User: What is the target, and where does the nanobody sit on it?

Target: MWAITATIDYVSGEWSGSKQVPTFYLDERVQGIVDRDHAKRIAAEILSTANPALILAVNMWITAERV

Starting nanobody: QVQLVESGGGSVQPGGSLRLSCVVSGYTYDVVATGWFRQVPGKGLEWVSGIGRYFGNTYYADSVKGRFTISQDNAKNTVYLQMNSLKPEDTAMYYCAAKGYDPSTNRTKDYWGKGTQVTVSS

Computed backbone of the complex, before any changes:
């Protein structure tokens, strides 16, 4: 099981900011995750596709910890 | 360097269909998601749809759910947007976009195509 946390930097028009994403979990058996970098790529995929504001993100600061 | 080339735009009557294509080339290893945005002149960009590269989950704006379908063929590095039941309010320039992500640096980079025009009118 991988615990994912993230901080997203974004720009929307004149407004800029950072948002902390609530912790979510990835099951390595379901996702086929082989290491930390792979877990971060899967998390980045999820964060990039599921929320229009996060699609406009300019940086994603992702941590992945095995739990 | 990632390059995106859209095609498939055009003019259609209300209720018609179009299929947009986006060919993704270059260093595609870091691409984690691809999607479509649209823009009507004088308005901001509107997110339309997204698809995850590895997991393949699909997402849609409420305004297009049930009418548009995003898909991908990773062997051809191509993302598609099938647009059915088109309405005049779907008239816009449609842009393909991709998000790259490097887990070692946590850096992202956005790549944009030049756009393809979709016009829905009688």
């Amino acid at each position: 099981m991988w615990a994912i946390t993230a901080t997203i930097d974004y720009v929307s028009g004149e407004w800029s900011g950072s948002k902390q994403v609530p912790t979510f979990y990835l099951d390595e058996r379901v996702q086929g995750i082989v290491d930390r970098d792979h877990a971060k790529r899967i998390a980045a995929e999820i964060l990039s596709t599921a929320n229009p504001a996060l699609i406009l993100a300019v940086n994603m600061w992702i941590t992945a910890e095995r739990v | 360097q990632v390059q995106l080339v859209e095609s498939g735009g055009g003019s259609v009557q209300p209720g018609g269909s179009l299929r947009l294509s986006c060919v993704v080339s270059g260093y595609t290893y870091d691409v984690v998601a691809t999607g479509w945005f649209r823009q009507v002149p004088g308005k901001g960009l509107e997110w339309v749809s997204g698809i995850g590269r590895y997991f393949g989950n699909t997402y849609y704006a409420d305004s297009v759910k049930g009418r548009f379908t995003i898909s991908q063929d990773n062997a051809k590095n191509t993302v598609y947007l099938q647009m059915n039941s088109l309405k005049p309010e779907d008239t816009a320039m449609y842009y393909c976009a991709a998000k790259g992500y490097d887990p070692s640096t946590n850096r992202t980079k956005d790549y944009w195509g030049k756009g393809t025009q979709v016009t829905v009118s009688s």

Model: The target is a DNA methylase from an unclassified Wilnyevirus, possibly just one domain. The site spans a helical face from Asp37 to Thr49, a hydrophobic patch around Ile55, and a strand from Val58 to Thr63. All structures here are models, and every effect on binding comes from a computed score rather than a measurement.

Numbering is sequential along each chain, not by an antibody scheme. Edited residues are the binder's, and the partners they touch are the target's.

User: What happens with p.Phe55Leu, p.Tyr101Phe and p.Pro103Thr?

Model: In CDR2, Phe55 touches Gln31 and Glu45. In CDR3, Tyr101 lies against Lys40, Arg41, Ala44, Met60 and Ile62, and Pro103 against Asp37, Lys40 and Arg41. The design ranks higher and becomes the template for further edits. Leu55 meets Ile42 and Ile46, while Phe101 and Thr103 keep most earlier contacts. The new hydrophobic packing may help, though no edit is isolated.

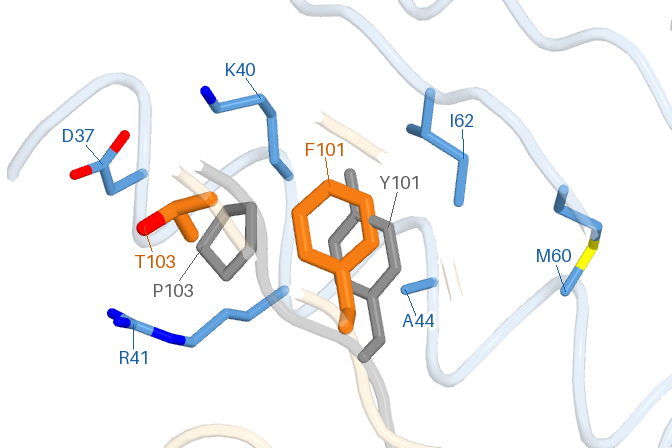
Edits p.Tyr101Phe and p.Pro103Thr by target Asp37, Lys40 and Arg41, with old side chains gray, new ones orange and target residues blue. These views use one predicted model apiece and draw its polar contacts as dashes; a bond that most other predictions lack is treated as absent in the text.

User: And p.Lys99Ile, p.Thr103Ala and p.Thr108His?

Model: In CDR3, Lys99 hydrogen-bonds to the Ile55 and Val58 backbones, Thr103 touches Asp37, Lys40 and Arg41, and Thr108 bonds to Met60's backbone. Predicted affinity falls sharply. Ile99 and His108 still touch the target but make none of those bonds, which probably loosens the hold on the strand.

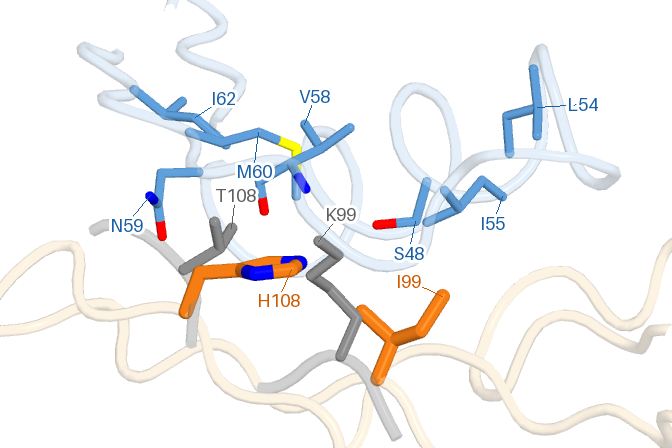
Edits p.Thr108His and p.Lys99Ile by target Ile55, Val58 and Met60.

User: What about p.Ala33Ser, p.Tyr59Phe, p.Phe101Ala and p.Asn106Asp?

Model: Ala33 in CDR1 grazes Ser48, Tyr59 in CDR2 rests on Thr49, and Phe101 spans helix and strand. Asn106 in CDR3 bonds to Lys40, touches Trp61 and pairs backbones with Ile62. This design is far inferior by the score. Ser33 bonds to Ser48 and Asp106 forms a salt bridge with Lys40, but Ala101 reaches only Arg41. Losing the ring plausibly outweighs those gains.

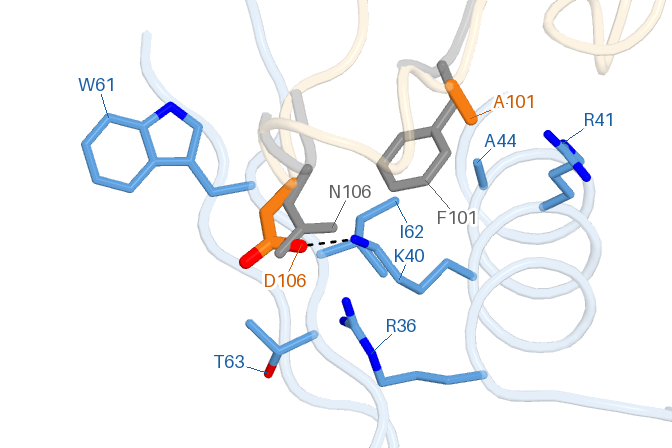
Edits p.Asn106Asp and p.Phe101Ala by target Lys40, Arg41 and Ile62.

User: How do p.Arg53Asn, p.Tyr54Asp and p.Thr103His fare?

Model: CDR2's Arg53 and Tyr54 bond to Glu45 through their backbones, Tyr54 covers Arg41 and Ile42, and Thr103 sits on the helix. The combination is predicted to be harmful. Asp54 pairs with Arg41 but lies near the similarly charged Glu45, and His103 keeps only Asp37. Repulsion or lost contact could be responsible.

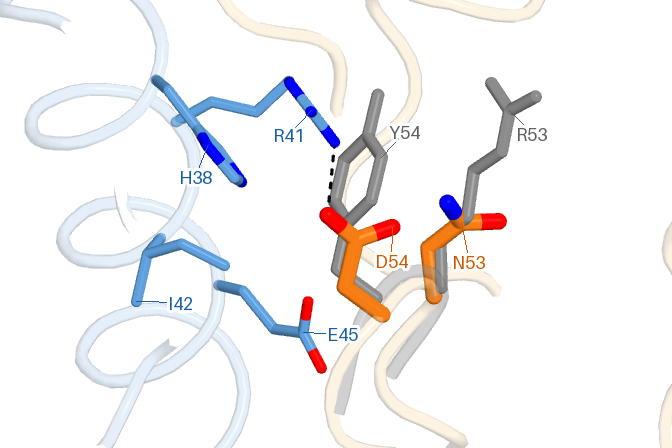
Edits p.Tyr54Asp and p.Arg53Asn by target Arg41, Ile42 and Glu45.

User: What of p.Gly52Asp with p.Leu55Ile?

Model: Gly52 in CDR2 just brushes Glu45 and Thr49, while Leu55 contacts Ile42, Glu45 and Ile46. The design ranks much lower. Ile55 in the binder keeps those partners. Asp52 bonds to Thr49 but brings negative charge beside Glu45, the likelier problem.

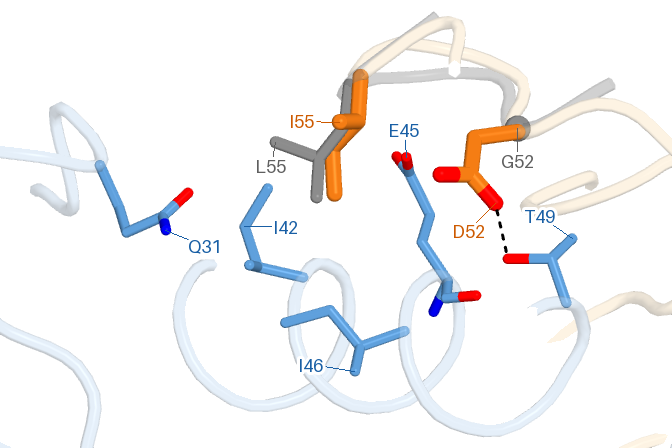
Edits p.Leu55Ile and p.Gly52Asp by target Ile42, Glu45 and Thr49.

User: And p.Gly35Tyr with p.Gly56Lys?

Model: Gly35 in CDR1 has no stable contact, and Gly56 in CDR2 hardly reaches Glu45. Predicted affinity rises, making this the template. Tyr35 bonds to Ser48's backbone and leans on Ile55, apparently filling unused space. Lys56 stays marginal, so the tyrosine is the likelier contributor, though it is not tested alone.

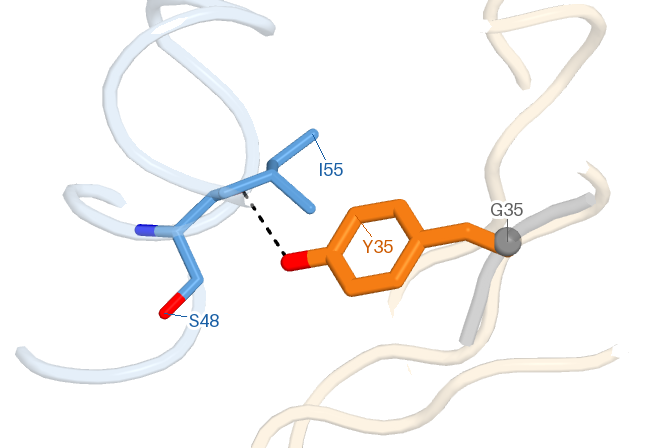
Edit p.Gly35Tyr by target Ser48 and Ile55.

User: What do p.Asn106Ile and p.Thr108Trp do?

Model: Asn106 and Thr108 pair their backbones with Ile62 and Met60, respectively. The edits are predicted to be very harmful. Both pairings vanish, as does the bond to Lys40, although Trp108 reaches Ala44 and keeps one bond to Met60. Added bulk seems a poor substitute for strand pairing.

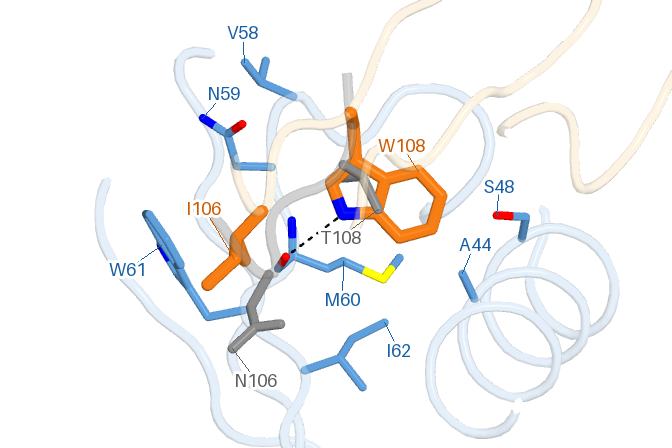
Edits p.Thr108Trp and p.Asn106Ile by target Ala44, Met60 and Ile62.

User: How about p.Tyr35Gly, p.Lys99Leu and p.Asn106Asp?

Model: Tyr35 and Lys99 both engage Ser48 and Ile55, and Asn106 bonds to Lys40. Predicted affinity drops steeply. Asp106 makes its salt bridge, but Gly35 and Leu99 offer little contact, probably leaving the hydrophobic patch poorly covered.

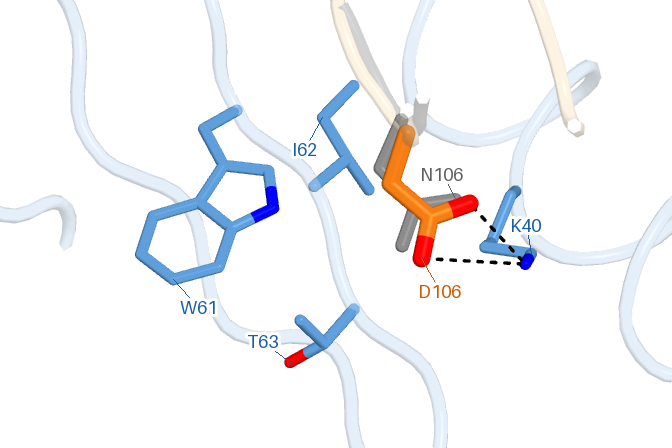
Edit p.Asn106Asp by target Lys40, Trp61 and Ile62.

User: And p.Tyr54Phe with p.Thr105Leu?

Model: Tyr54 lies on Arg41 and Ile42, and Thr105 in CDR3 skims Trp61. The design ranks lower. Phe54 keeps its partners and Leu105 remains peripheral. Contacts shift elsewhere, but they do not clearly explain the result.

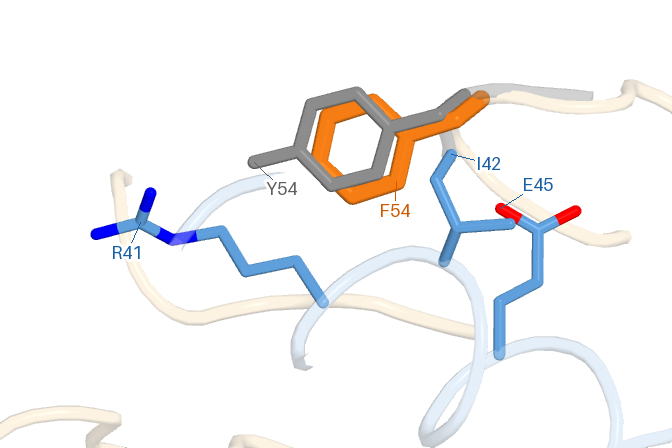
Edit p.Tyr54Phe by target Arg41, Ile42 and Glu45.

User: What follows from p.Leu55Asn and p.Thr108Ser?

Model: Leu55 covers Ile42 and Ile46, and Thr108 holds Met60. The result is inferior by the score. Ser108 preserves the Met60 bonds, whereas polar Asn55 abandons both isoleucines, suggesting that this spot prefers a hydrophobic side chain.

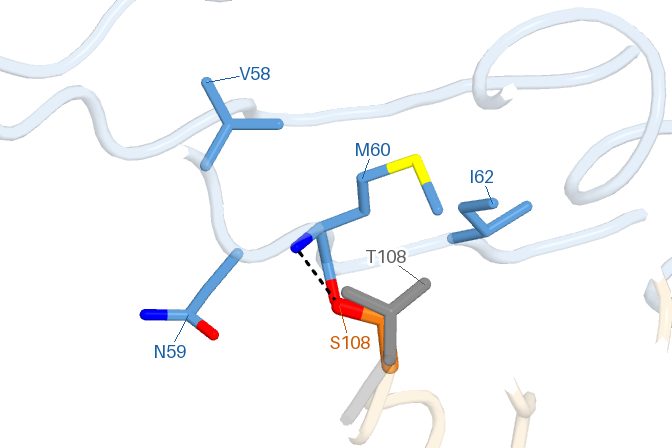
Edit p.Thr108Ser by target Asn59 and Met60.

User: What about p.Tyr35Gly, p.Lys99Arg, p.Thr103Pro and p.Asn106Asp?

Model: Tyr35 and Lys99 meet Ser48 and Ile55, while Thr103 and Asn106 bond to Lys40. This design ranks far lower. Arg99 finds bonds to Ser48 and Ala57, and Asp106 pairs with Lys40, but Pro103 loses its hydrogen bond. Neither Gly35 nor Arg99 holds Ile55, which may account for part of the loss.

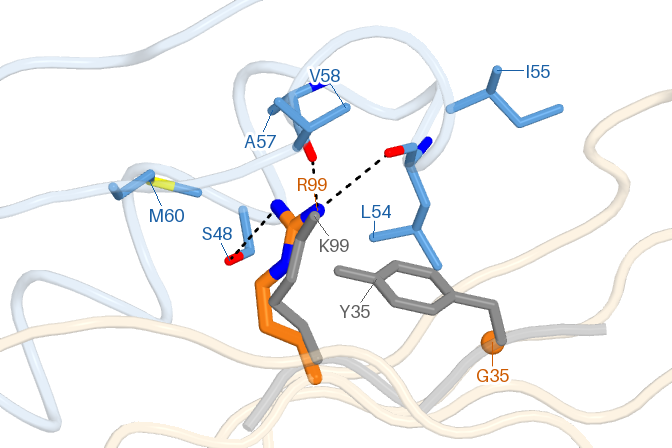
Edits p.Lys99Arg and p.Tyr35Gly by target Ser48, Ile55 and Ala57.

User: And p.Lys56Glu, p.Tyr59His and p.Asn106Trp?

Model: Lys56 grazes Glu45, Tyr59 rests on Thr49, and Asn106 links Lys40 with the strand. There is a large fall in predicted affinity. Glu56 and His59 each gain a hydrogen bond, but Trp106 merely leans on Lys40, without the Ile62 pairing. Its large ring may displace CDR3.

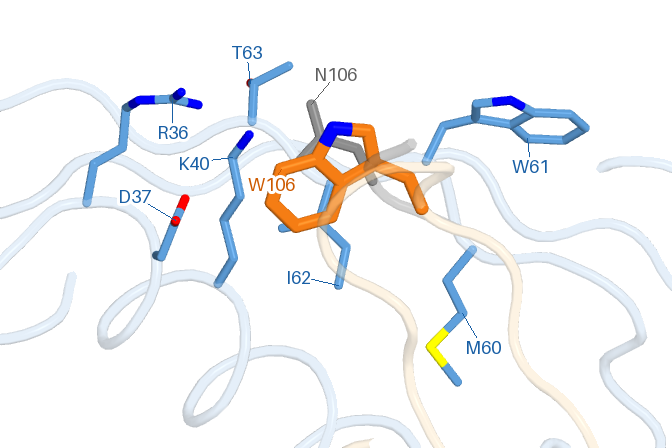
Edit p.Asn106Trp by target Lys40, Trp61 and Ile62.

User: How do p.Val32Ala, p.Tyr59Phe, p.Phe101Gly and p.Arg107Gly fare?

Model: Val32 in CDR1 and Phe101 share Arg41 and Ala44, and Tyr59 touches Thr49. Arg107 in CDR3 forms a salt bridge with Asp9 and lies on Trp61. The set is predicted to be strongly harmful. Phe59 keeps Thr49, but Ala32 loses Arg41 and both glycines make scant contact. The binder's unedited Asn106 also loses its bonds, so these side chains may support the whole loop.

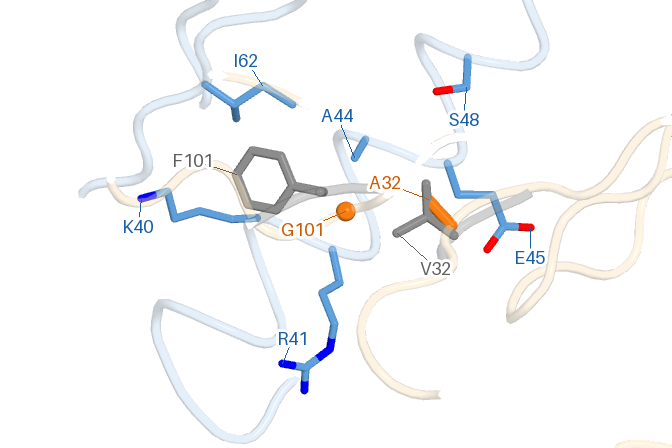
Edits p.Val32Ala and p.Phe101Gly by target Lys40, Arg41 and Ala44.

User: What of p.Tyr35Gly, p.Tyr54Arg and p.Lys99Leu?

Model: Tyr35 and Lys99 contact Ser48 and Ile55, and Tyr54 covers Arg41 and Ile42. The design is much inferior by the score. Arg54 keeps Ile42 but approaches the positive Arg41. Gly35 and Leu99 again leave Ile55 without their packing, a plausible cause.

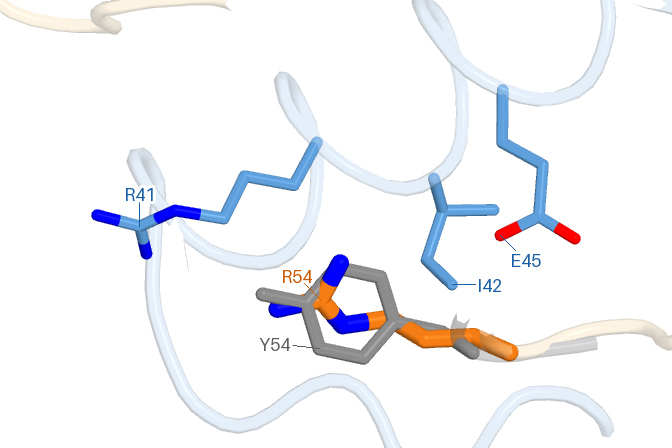
Edit p.Tyr54Arg by target Arg41, Ile42 and Glu45.

User: And p.Tyr29Gly, p.Tyr35Phe, p.Gly52Glu and p.Asn106Val?

Model: Tyr29 in CDR1 brushes Arg41, Tyr35 bonds to Ser48, Gly52 lies near Glu45, and Asn106 bonds to Lys40 and Ile62. The design ranks far lower. Its placement on the target is too uncertain for contacts to explain why.

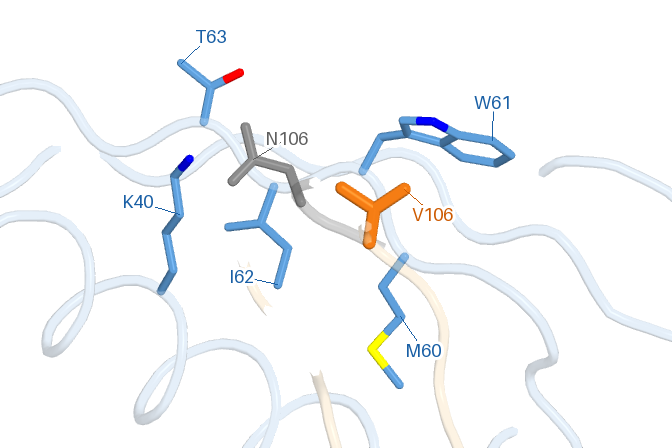
Edit p.Asn106Val by target Lys40, Trp61 and Ile62.

User: What happens with p.Leu55Phe and p.Asp110Asn?

Model: Leu55 contacts Ile42, Glu45 and Ile46, while Asp110 in CDR3 only skirts Ile55, Leu56 and Val58. The pair is predicted to be harmless but no improvement, so the template stays. Phe55 keeps leucine's partners, suggesting either can serve, and Asn110 bonds to Leu56's backbone.

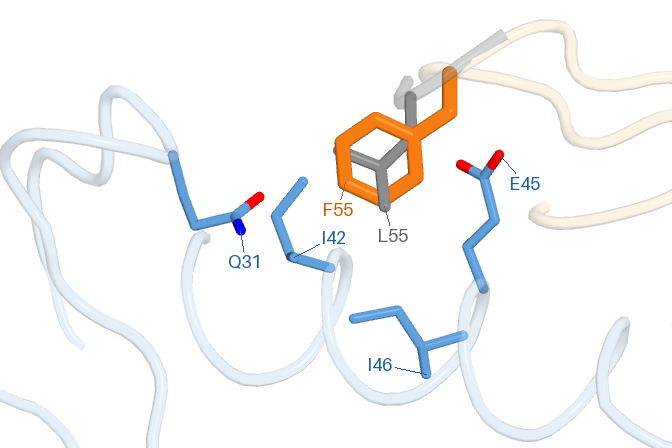
Edit p.Leu55Phe by target Ile42, Glu45 and Ile46.

User: How about p.Ala33Thr, p.Tyr54Arg, p.Lys99Ile and p.Asp110Asn?

Model: Ala33 and Asp110 make only glancing contact, Tyr54 covers Arg41 and Ile42, and Lys99 bonds to the Ile55 and Val58 backbones. The design is superior by the score and becomes the template. Thr33 bonds to Ser48 and touches Thr49, Ile99 nestles against Leu54 and Ile55, and Asn110 bonds to the Ile55 and Ala57 backbones. Arg54 remains near Arg41's like charge.

Both p.Lys99Ile and p.Tyr54Arg also occur in designs that rank far lower, so context matters. Asn110 may take over lysine's backbone bonding, freeing position 99 for hydrophobic packing.

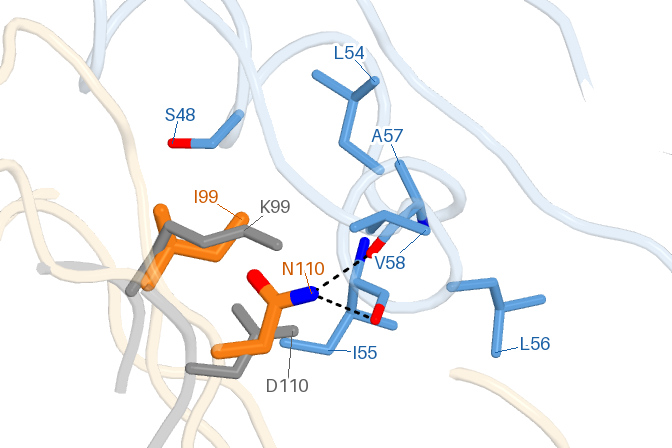
Edits p.Lys99Ile and p.Asp110Asn by target Leu54, Ile55 and Ala57.

User: And p.Arg53Tyr, p.Ala97Leu and p.Asn106Lys?

Model: Arg53's backbone bonds to Glu45, Ala97 in CDR3 touches Ile55, and Asn106 bonds to Lys40. Predicted affinity falls a long way. Tyr53 keeps its bond, but Leu97 hardly meets the target. Lys106 retains the Ile62 pairing and loses Lys40. Charge repulsion there, or poor fit at 97, could be responsible.

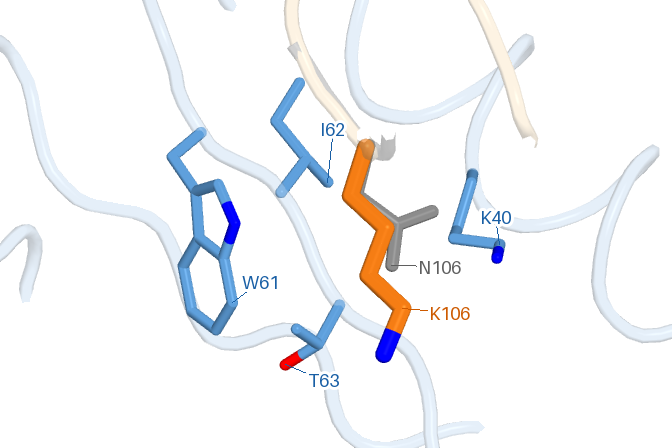
Edit p.Asn106Lys by target Lys40, Trp61 and Ile62.

User: What do p.Tyr35Pro, p.Ala98Ile and p.Arg107Lys do?

Model: Tyr35 contacts Ser48, Pro52 and Ile55, Ala98 in CDR3 grazes Ile55, and Arg107 engages Asp9, Asn59 and Trp61. The design ranks much lower. Pro35 keeps only Ile55, Ile98 has no lasting contact, and Lys107 loses all three partners. Positive charge alone apparently cannot replace arginine's reach and hydrogen bonding.

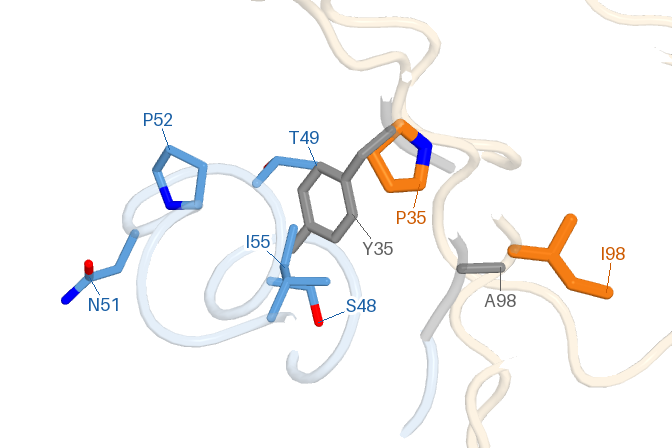
Edits p.Tyr35Pro and p.Ala98Ile by target Ser48, Pro52 and Ile55.

User: Which design is best overall?

Model: It is the current template: QVQLVESGGGSVQPGGSLRLSCVVSGYTYDVVTTYWFRQVPGKGLEWVSGIGRRLKNTYYADSVKGRFTISQDNAKNTVYLQMNSLKPEDTAMYYCAAIGFDTSTNRTKNYWGKGTQVTVSS

It carries p.Ala33Thr, p.Gly35Tyr, p.Tyr54Arg, p.Phe55Leu, p.Gly56Lys, p.Lys99Ile, p.Tyr101Phe, p.Pro103Thr and p.Asp110Asn. It ranks far higher than the start, and its interface is predicted with confidence.

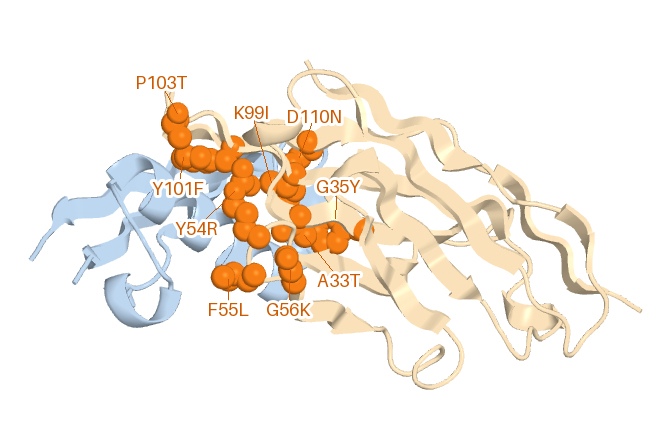
The final complex, with the target pale blue, the binder pale orange and side chains that differ from the start as orange spheres.

User: So what does this target want from a binder?

Model: Because the edits come in groups, individual preferences are inferred. On the helix, the predictions favor an aromatic ring at binder position 101, reaching across to target Ile62, and leucine or phenylalanine at 55 against target Ile42 and Ile46. Around target Ser48 and Ile55, they favor binder Tyr35, with Thr33, Ile99 and Asn110 taken together. Along the strand, they favor binder Asn106 and Thr108 for backbone pairing, and Arg107 for target Asp9 and Trp61.

They disfavor stripping the rings from binder positions 35 and 101, placing acids at 52 or 54 near target Glu45, making 55 polar, adding bulk at 108, and replacing Asn106.